# Editing a nanobody against 4-carboxymuconolactone decarboxylase

A lone tryptophan is the only aromatic residue in this site on 4-carboxymuconolactone decarboxylase from Pseudomonadota. The site is mostly helical, mixing leucines and alanines with polar side chains beside a proline-containing loop. All structures and effects here come from a prediction model, and real binding may differ.

Target sequence: MSDSAFDDNERFLAGLALRKQVLGESHVERSMTAALDDPFLRPIQQMTVEFGWGQVWNRPGLPLKVRSFLSVAFLAALGKHAELRTHIRGALNNGATPEELSEVLLQAAVYCGMPVGLECFRIAKEVLDERPTE

Starting nanobody: QVQLVESGGGLVQAGGSLRLSCAASGSIDNIILSGWYRQAPGKQRELVATILNNGNTYYADSVKGRFTISRDNAKNTVYLQMNSLKPEDTAVYYCRHLIIRGGYLSFYWGQGTQVTVSS

Structure prediction before any mutation:
């Protein structure tokens, strides 16, 4: 029997690979390592990877970039700013341009409120400013 | 369309070795996960080994230390090196890839290759 902190079933492994592809290796490694160090965090990480990524994100019905746009819009609307930063980085990793991100956040602003839009643009600008200059 | 072509199966004596290959061809943006499965007669298909695009590998307990999964990204090919083979390793072996194609994600299966280990 493997002595793993997680259930390394098929769905979990597919979810882990996809999460790393979208959100970046180092970000995911930090989250997984935190769960290895703190058993309280393991169940939510197992569910995030297995069901969020391995079940929903892994579905073939939408392009990955579109799933990133949906995630950005939902997190902006909910005010989940740490997760919003992570998923803006994920959208960029999936080939989103800054222009496409601004369109998504404009849509969120119109449907969810201008203060939401203004705040999320500031957050997106901070993430874009993290990127290396070409 | 994506096609998976498996090779390297056959008959081998116990204690011997085989190397399976699974080459993926077609329009592929990225292969983010690859795996080998096996199915013995009358049994359910089981996961044998998995390799992620970052190189991390995972193995079923029954094959740890004997089997090695590896990948050549330039050729879109995954390998299974099977050493110290036992009669209970007899099965049809299938490869599976999780592939990004045109921005979409899907699993693709090979046709299977027979591995028979005699006493």
């Amino acid at each position: 029997m493997s002595d793993s902190a997680f259930d390394d079933n098929e769905r979990f492994l597919a979810g882990l690979a996809l999460r790393k592809q979208v959100l970046g290796e180092s970000h995911v490694e930090r989250s997984m390592t935190a769960a290895l160090d703190d058993p309280f965090l393991r169940p939510i990480q197992q569910m995030t990877v297995e069901f969020g990524w391995g079940q929903v994100w892994n579905r073939p019905g939408l392009p990955l970039k579109v799933r990133s746009f949906l995630s950005v819009a939902f997190l902006a609307a909910l005010g989940k700013h740490a997760e919003l930063r992570t998923h803006i980085r994920g959208a960029l990793n999936n080939g989103a341009t800054p222009e496409e991100l601004s369109e998504v956040l404009l849509q969120a602003a119109v449907y969810c409120g201008m203060p939401v839009g203004l705040e999320c643009f500031r957050i997106a600008k901070e993430v874009l400013d993290e990127r290396p200059t070409e | 369309q994506v096609q998976l072509v498996e090779s390297g199966g056959g008959l081998v004596q116990a204690g011997g070795s085989l190397r399976l290959s699974c080459a993926a061809s077609g329009s592929i943006d990225n292969i983010i996960l690859s795996g080998w499965y096996r199915q013995a007669p009358g049994k359910q298909r089981e996961l044998v080994a998995t390799i992620l695009n970052n190189g991390n590998t995972y193995y079923a307990d029954s094959v740890k230390g004997r089997f090695t999964i590896s990948r050549d990204n330039a050729k879109n090919t995954v390998y299974l090196q099977m050493n110290s083979l036992k009669p209970e390793d007899t099965a049809v072996y299938y490869c599976r890839h999780l592939i990004i194609r045109g921005g979409y994600l899907s699993f693709y299966w090979g046709q299977g290759t027979q591995v028979t280990v005699s006493s």

Numbering is sequential along each chain rather than by an antibody scheme. Each trial edits the nanobody and is compared with the parent sequence, the best design so far.

Trial 1. Proline goes in place of Leu98, a CDR3 residue that rests against the target's Ala14. The edit is computed to be highly unfavorable, and no reliable complex emerges. Proline lacks a backbone NH and restricts the chain, so it may distort the base of CDR3.

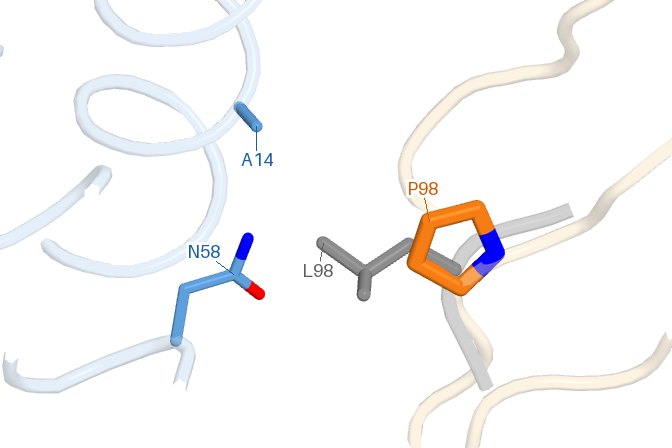
Proline in place of Leu98 near the target's Ala14 and Asn58, with the old side chain gray, the new one orange and target residues blue. Here and below, any dashes link polar atoms that lie close in one sampled model; the discussion ignores those that don't recur across predictions.

Trial 2. This variant has histidine in place of Asn30, asparagine in place of Arg96 and glutamate in place of Gly103. The old residues make, respectively, a hydrogen bond to the target's Gln21, a salt bridge to its Glu10 and a backbone hydrogen bond to its Leu64. The variant scores far below the parent sequence. Its placement is uncertain, and no single edit can be blamed.

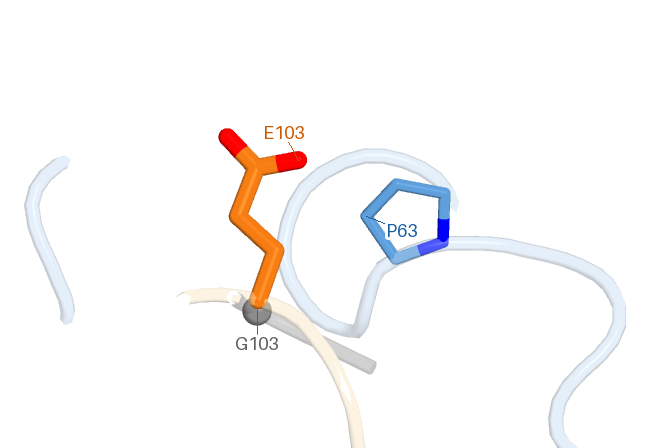
Glutamate in place of Gly103, with the target's Pro63.

Trial 3. Aspartate goes in place of Asn56, arginine in place of Tyr104 and tryptophan in place of Leu105. Asn56 only grazes the target's Lys20 and Glu29, while Tyr104 lies against its Leu62 and Pro63, and Leu105 against its Leu18 and Asn58. The combination is predicted to impair binding severely, leaving no dependable pose. Charge or bulk in these nonpolar CDR3 contacts may be responsible.

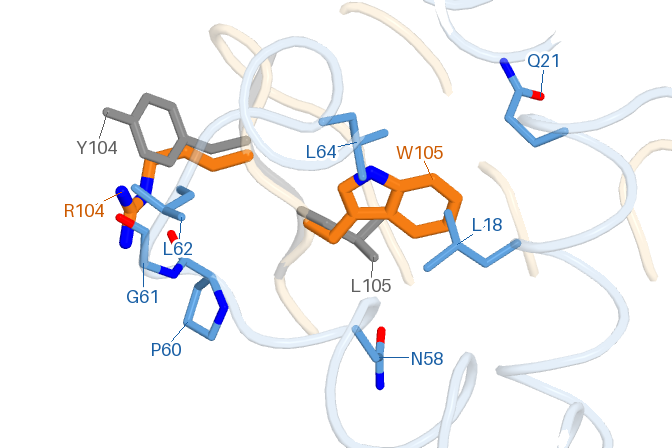
Tryptophan in place of Leu105 and arginine in place of Tyr104, laid onto the parent's pose near the target's Leu18, Asn58 and Leu62.

Trial 4. The sole edit is phenylalanine in place of Leu52, which sits in CDR2 against the target's Leu16 and Ala17. The result is a much poorer predicted binder, without a convincing bound structure. Both side chains are hydrophobic, so shape probably matters here: a rigid ring may not fit the helix surface as leucine does.

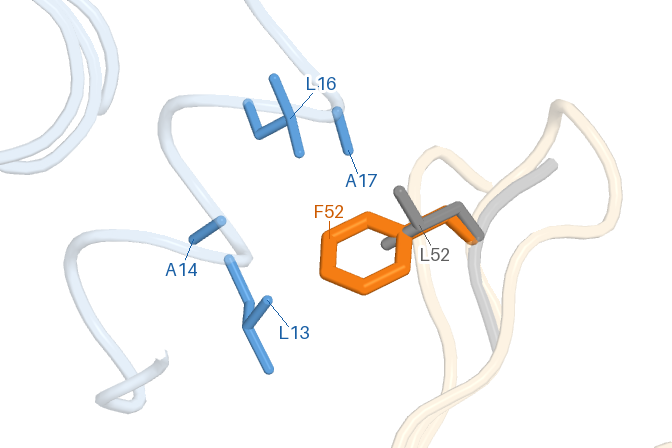
Phenylalanine in place of Leu52, laid onto the parent's pose beside the target's Leu16 and Ala17.

Trial 5. Isoleucine goes in place of Leu52, serine in place of Asn53 and aspartate in place of Arg96. The old residues engage the target's Leu16 and Ala17, its Gln21 and its Glu10, respectively. These edits are predicted to destabilize the complex greatly, and the model cannot place the nanobody with confidence. Repulsion between the new aspartate and Glu10 is one possible cause, altered packing at position 52 another.

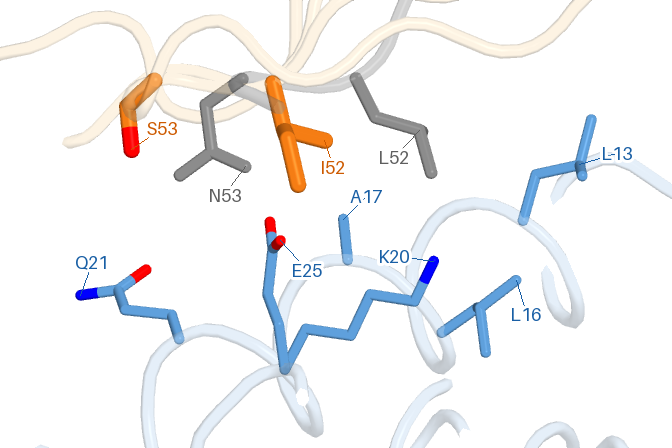
Isoleucine in place of Leu52 and serine in place of Asn53, near the target's Leu16, Ala17 and Gln21.

Trial 6. The edits are aspartate in place of Asn54, glycine in place of Ser106 and tryptophan in place of Phe107. Asn54 hydrogen-bonds to the target's Glu25, Ser106 has no lasting contact, and Phe107 brushes the target's Ala14 and Asn58. The variant scores above the parent sequence and replaces it, carrying all three edits forward. Asp54 forms a salt bridge with the target's Lys20, and Trp107 settles against Ala14. Either could help, apparently enough to offset the like charge of the target's Glu29 near Asp54 and the loss of the binder's Arg96 salt bridge.

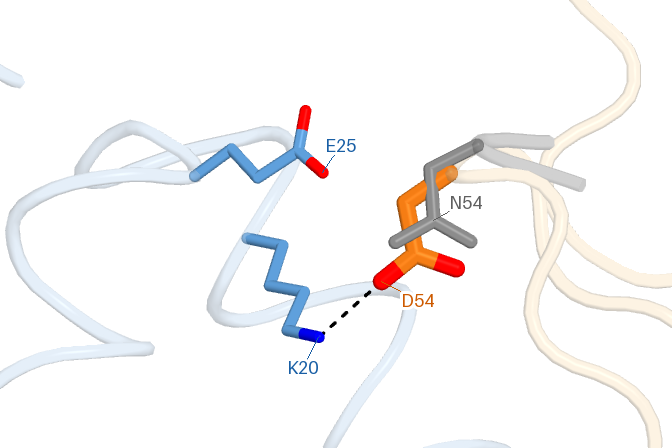
Aspartate in place of Asn54, with the target's Lys20 and Glu25.

Trial 7. Tryptophan is tried in place of Gly103, whose backbone hydrogen-bonds to that of the target's Leu64. This is computed to be unfavorable. The bond survives, and the ring reaches the target's Leu64, Lys65, Asn94, Gly95 and Ala96. However, the binder's Tyr104 leaves the target's Leu62, and its Asn53 no longer bonds to Gln21. Fitting the ring may displace neighbors, or the loop may need glycine's flexibility.

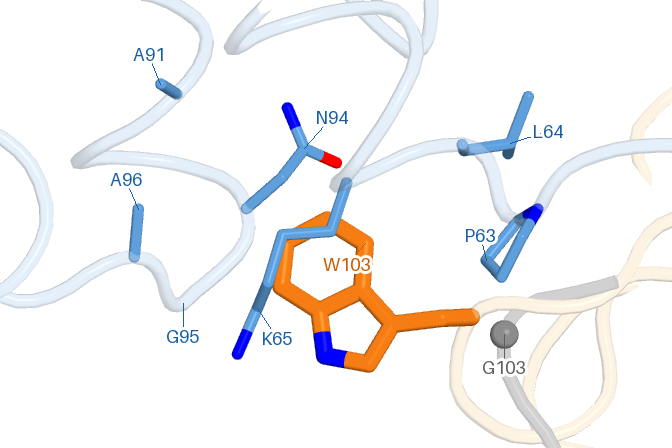
Tryptophan in place of Gly103, among the target's Leu64, Lys65, Asn94, Gly95 and Ala96.

Trial 8. Tyrosine goes in place of Ile32, leucine in place of Tyr59 and phenylalanine in place of Gly103. Ile32, in CDR1, touches the target's Leu18 and Gln21, Tyr59 makes no steady contact, and Gly103 pairs with the target's backbone. The variant scores far below the parent sequence and has no trustworthy pose. Either new ring could crowd the interface.

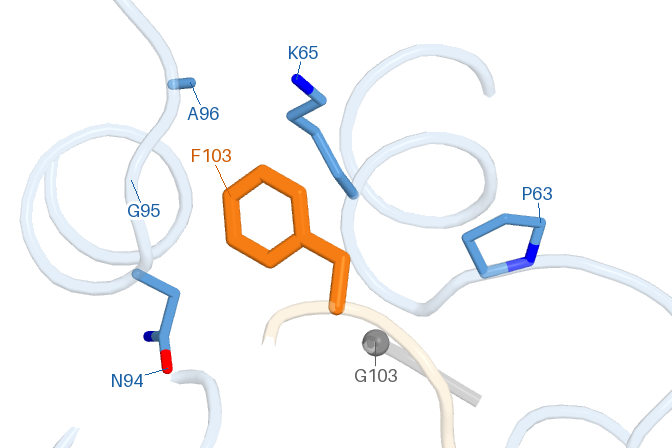
Phenylalanine in place of Gly103, near the target's Pro63, Lys65 and Asn94.

Trial 9. This variant has valine in place of Leu33, glycine in place of Leu52 and arginine in place of Asn53. Leu33 covers the target's Leu13, Ala14 and Ala17, Leu52 its Leu16 and Ala17, and Asn53 bonds to its Gln21. The edits are predicted to impair binding markedly. Arg53 keeps the hydrogen bond, but Val33 reaches only Ala17 and Gly52 loses contact. Uncovering this hydrophobic helix face is the likely cost.

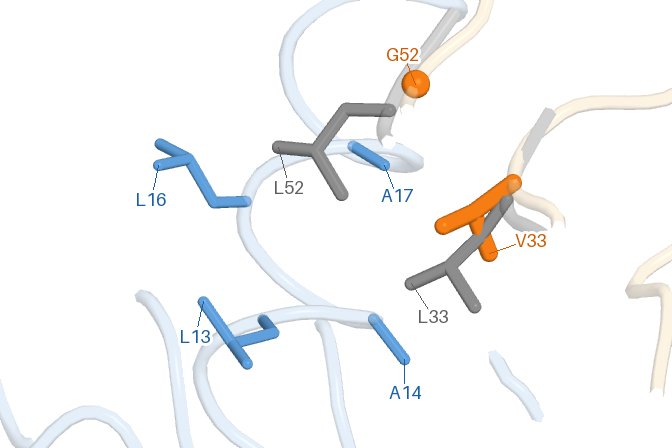
Valine in place of Leu33 and glycine in place of Leu52, facing the target's Leu13, Ala14, Leu16 and Ala17.

Trial 10. Serine goes in place of Leu33 and asparagine in place of Leu52, both on that helix face, with phenylalanine in place of Gly103 beside the target's Leu64. The set is computed to be very unfavorable, and no clear binding mode results. Polar side chains probably suit the helix's leucines and alanines badly, though the phenylalanine may contribute.

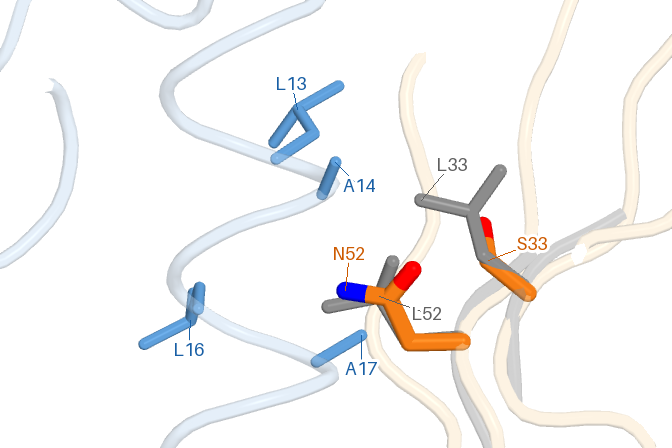
Asparagine in place of Leu52 and serine in place of Leu33, laid onto the parent's pose near the target's Leu13, Ala14, Leu16 and Ala17.

Trial 11. The edits are leucine in place of Asn53, tryptophan in place of Tyr104 and tyrosine in place of Leu105. Asn53 bonds to the target's Gln21, Tyr104 meets its Leu62 and Pro63, and Leu105 now touches its Leu18, Asn58 and Leu64. The variant is a far poorer predicted binder. Trp104 spreads along the target's loop from Pro60 to Pro63, and Tyr105 hydrogen-bonds to the backbone of its Asn58 and Arg59. Yet Leu53 cannot bond to Gln21, and the binder's Leu33 and Ile100 leave Ala14 and Gln21, respectively. The gains on the loop may come at the expense of fit on the helix.

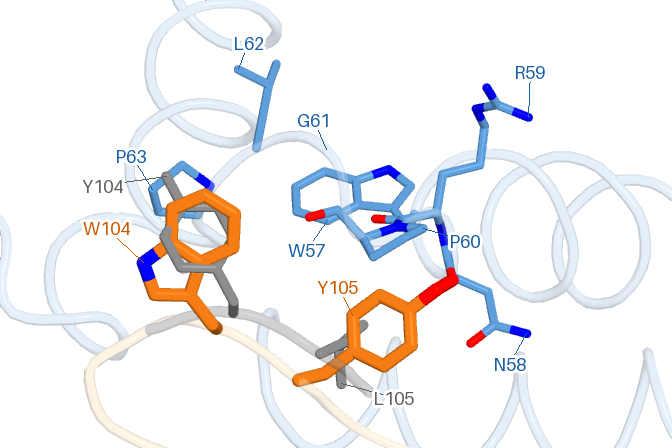
Tyrosine in place of Leu105 and tryptophan in place of Tyr104, along the target's Trp57 to Pro63.

Trial 12. Serine in place of Leu33 is now tried alone, at the position covering the target's Leu13, Ala14 and Ala17. It is predicted to destabilize the complex substantially. Ser33 only skims Ala17, and the return of the salt bridge between the binder's Arg96 and the target's Glu10 does not compensate. Leucine's nonpolar reach appears to be central here.

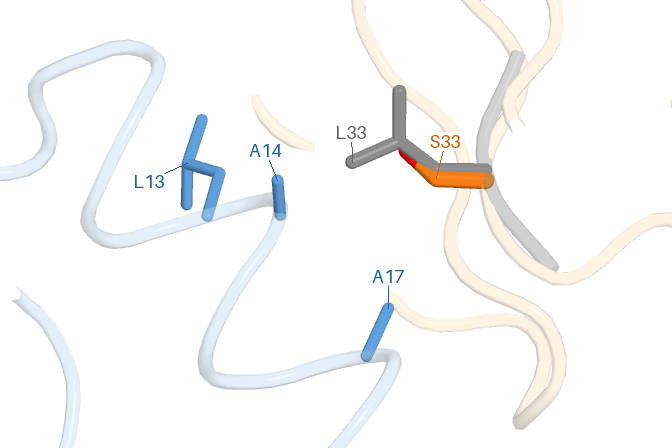
Serine in place of Leu33, opposite the target's Leu13, Ala14 and Ala17.

Trial 13. Arginine goes in place of Ile32, which lies against the target's Leu18 and Gln21. The variant scores far below the parent sequence. Arg32 hydrogen-bonds to Gln21, but the nanobody shifts: its Asn30 and Asn53 lose their own bonds to Gln21, and its Leu33 slips off the target's Ala14. A long, charged side chain seems a poor fit for this partly nonpolar spot.

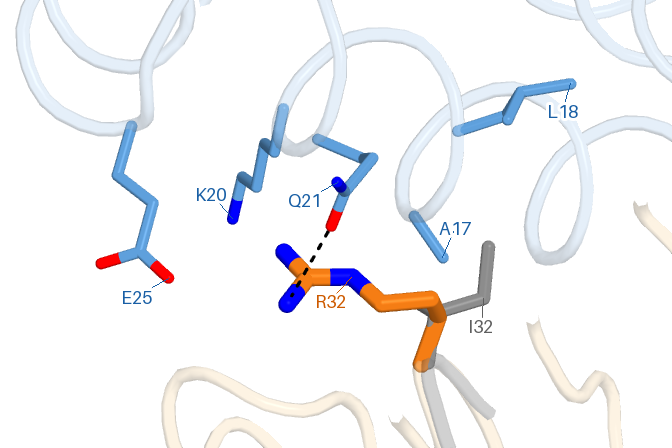
Arginine in place of Ile32, near the target's Ala17, Leu18 and Gln21.

Trial 14. Threonine goes in place of Tyr58, tyrosine in place of Arg96 and serine in place of Gly103. Tyr58 touches the target's Asp8 and Leu13, Arg96 now only grazes its Glu10, and Gly103 bonds to its Leu64. Together these are predicted to impair binding greatly. Thr58 keeps the same partners, Tyr96 makes no lasting contact, and Ser103 adds hydrogen bonds to the target's backbone at Leu64 and Lys65. The binder's Tyr37 stops packing against Glu10 while its Arg45 gains a salt bridge there. These mixed changes do not readily explain so large a loss.

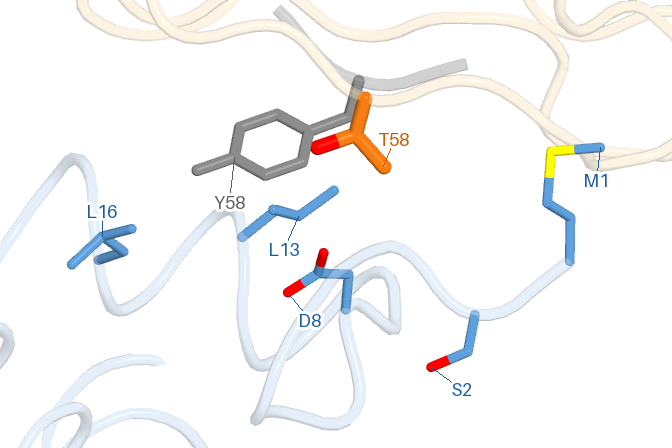
Threonine in place of Tyr58, near the target's Asp8, Leu13 and Leu16.

Trial 15. Glutamate is tried in place of Tyr104, whose ring lies on the target's Leu62 and Pro63. The edit is computed to be unfavorable. Glu104 makes no steady contact, presumably because a carboxylate prefers water to this nonpolar stretch.

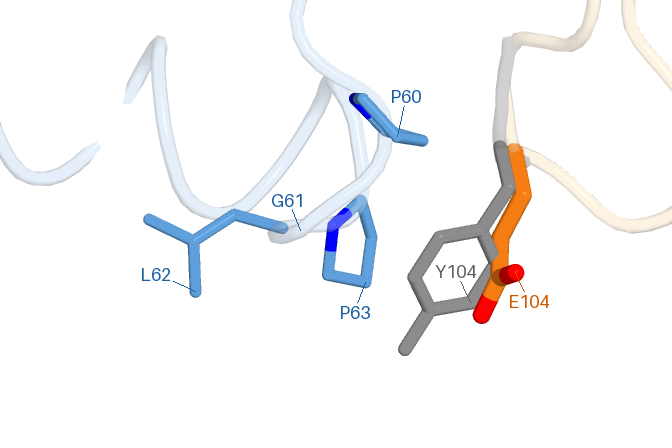
Glutamate in place of Tyr104, beside the target's Pro60, Gly61, Leu62 and Pro63.

Trial 16. This variant has valine in place of Leu52, serine in place of Leu98 and tyrosine in place of Gly103. Leu52 covers the target's Leu16 and Ala17, Leu98 now lightly touches its Ala14 and Asn58, and Gly103 bonds to its Leu64. It is a much poorer predicted binder, with no settled pose. The edits cannot be separated, although every earlier variant altered at 52 or 103 also scores below its parent.

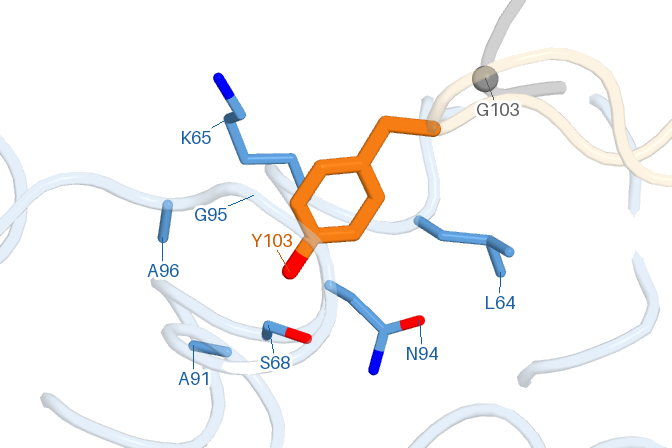
Tyrosine in place of Gly103, near the target's Leu64, Lys65 and Asn94.

Trial 17. Valine goes in place of Leu105, which contacts the target's Leu18, Asn58 and Leu64. This edit is predicted to improve binding and joins the parent sequence. Val105 rests on Asn58 alone, but the binder's Leu98 now sits against the target's Ala14 and Asn58, and its Ile32 reaches Ala17. Its Asn53 loses the bond to Gln21. A smaller side chain may let its neighbors seat more closely, consistent with the poor showing of the variants bearing large rings here.

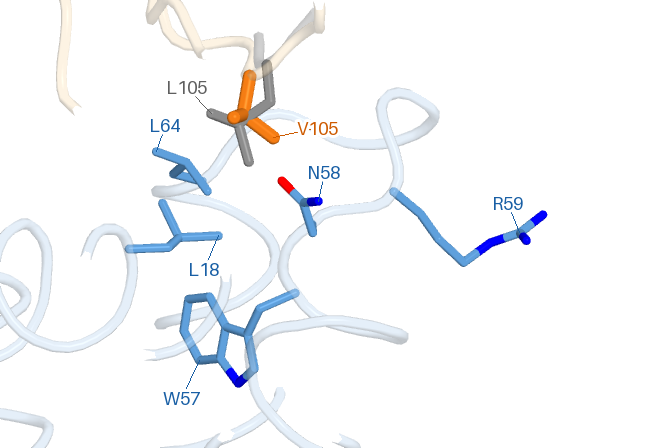
Valine in place of Leu105, among the target's Leu18, Trp57, Asn58 and Leu64.

Trial 18. The edits are valine in place of Thr57, asparagine in place of Ile100 and glycine in place of Tyr104. Thr57 has no steady partner, Ile100 touches the target's Gln21 and Leu64, and Tyr104 its Leu62 and Pro63. The variant scores below the parent sequence. Asn100 and Gly104 scarcely reach the target, and the backbone bond from the binder's Gly103 to Leu64 disappears, although its Asn53 bonds to Gln21 again. Lost nonpolar packing probably loosens CDR3.

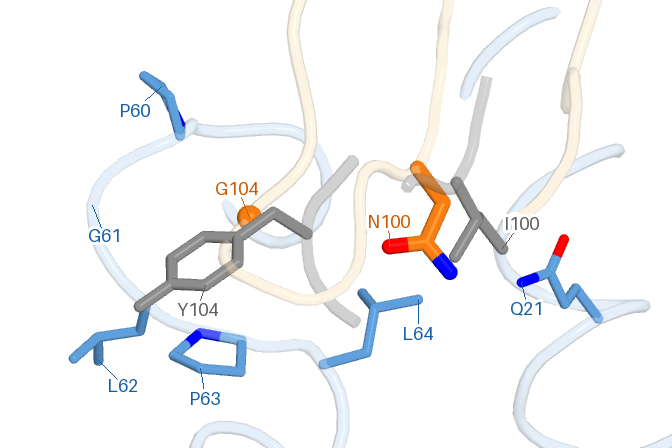
Glycine in place of Tyr104 and asparagine in place of Ile100, near the target's Gln21, Leu62, Pro63 and Leu64.

The best design is that of trial 17, carrying Asp54, Val105, Gly106 and Trp107. It is a far better predicted binder than the starting nanobody, and its interface is modelled with confidence.

Final sequence: QVQLVESGGGLVQAGGSLRLSCAASGSIDNIILSGWYRQAPGKQRELVATILNDGNTYYADSVKGRFTISRDNAKNTVYLQMNSLKPEDTAVYYCRHLIIRGGYVGWYWGQGTQVTVSS

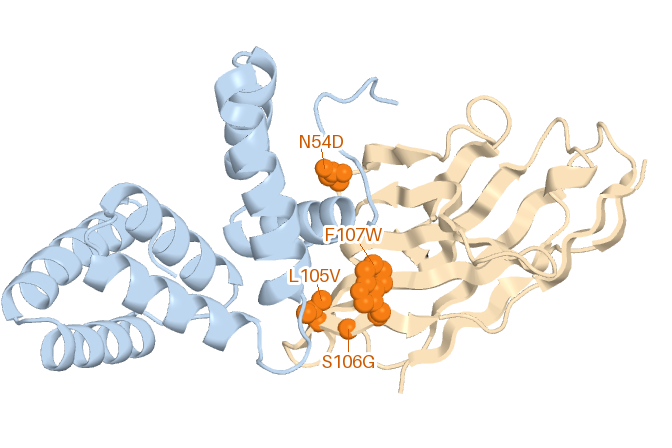
The final complex, with the target pale blue, the binder pale orange and the side chains that differ from the start as orange spheres.

The predictions favor a close nonpolar fit over the target's helix from Leu13 to Leu18, supplied by the binder's Ile32, Leu33 and Leu52, with Leu98 and Trp107 at the target's Ala14. Along the target's Asn58 to Leu64, they favor isoleucine at binder position 100, glycine at 103 with its backbone hydrogen bond, tyrosine at 104 and a compact valine at 105. Around these, the binder's Asn30 and Tyr37 hydrogen-bond to the target's Gln21 and Glu10. An aspartate at binder position 54 pairs with the target's Lys20, though its benefit is seen only alongside Gly106 and Trp107.

The predictions disfavor a small polar side chain at binder position 33, arginine at 32, glutamate at 104, proline at 98 and large rings at 52 or 103. Added contacts are a poor guide when they disturb the existing fit.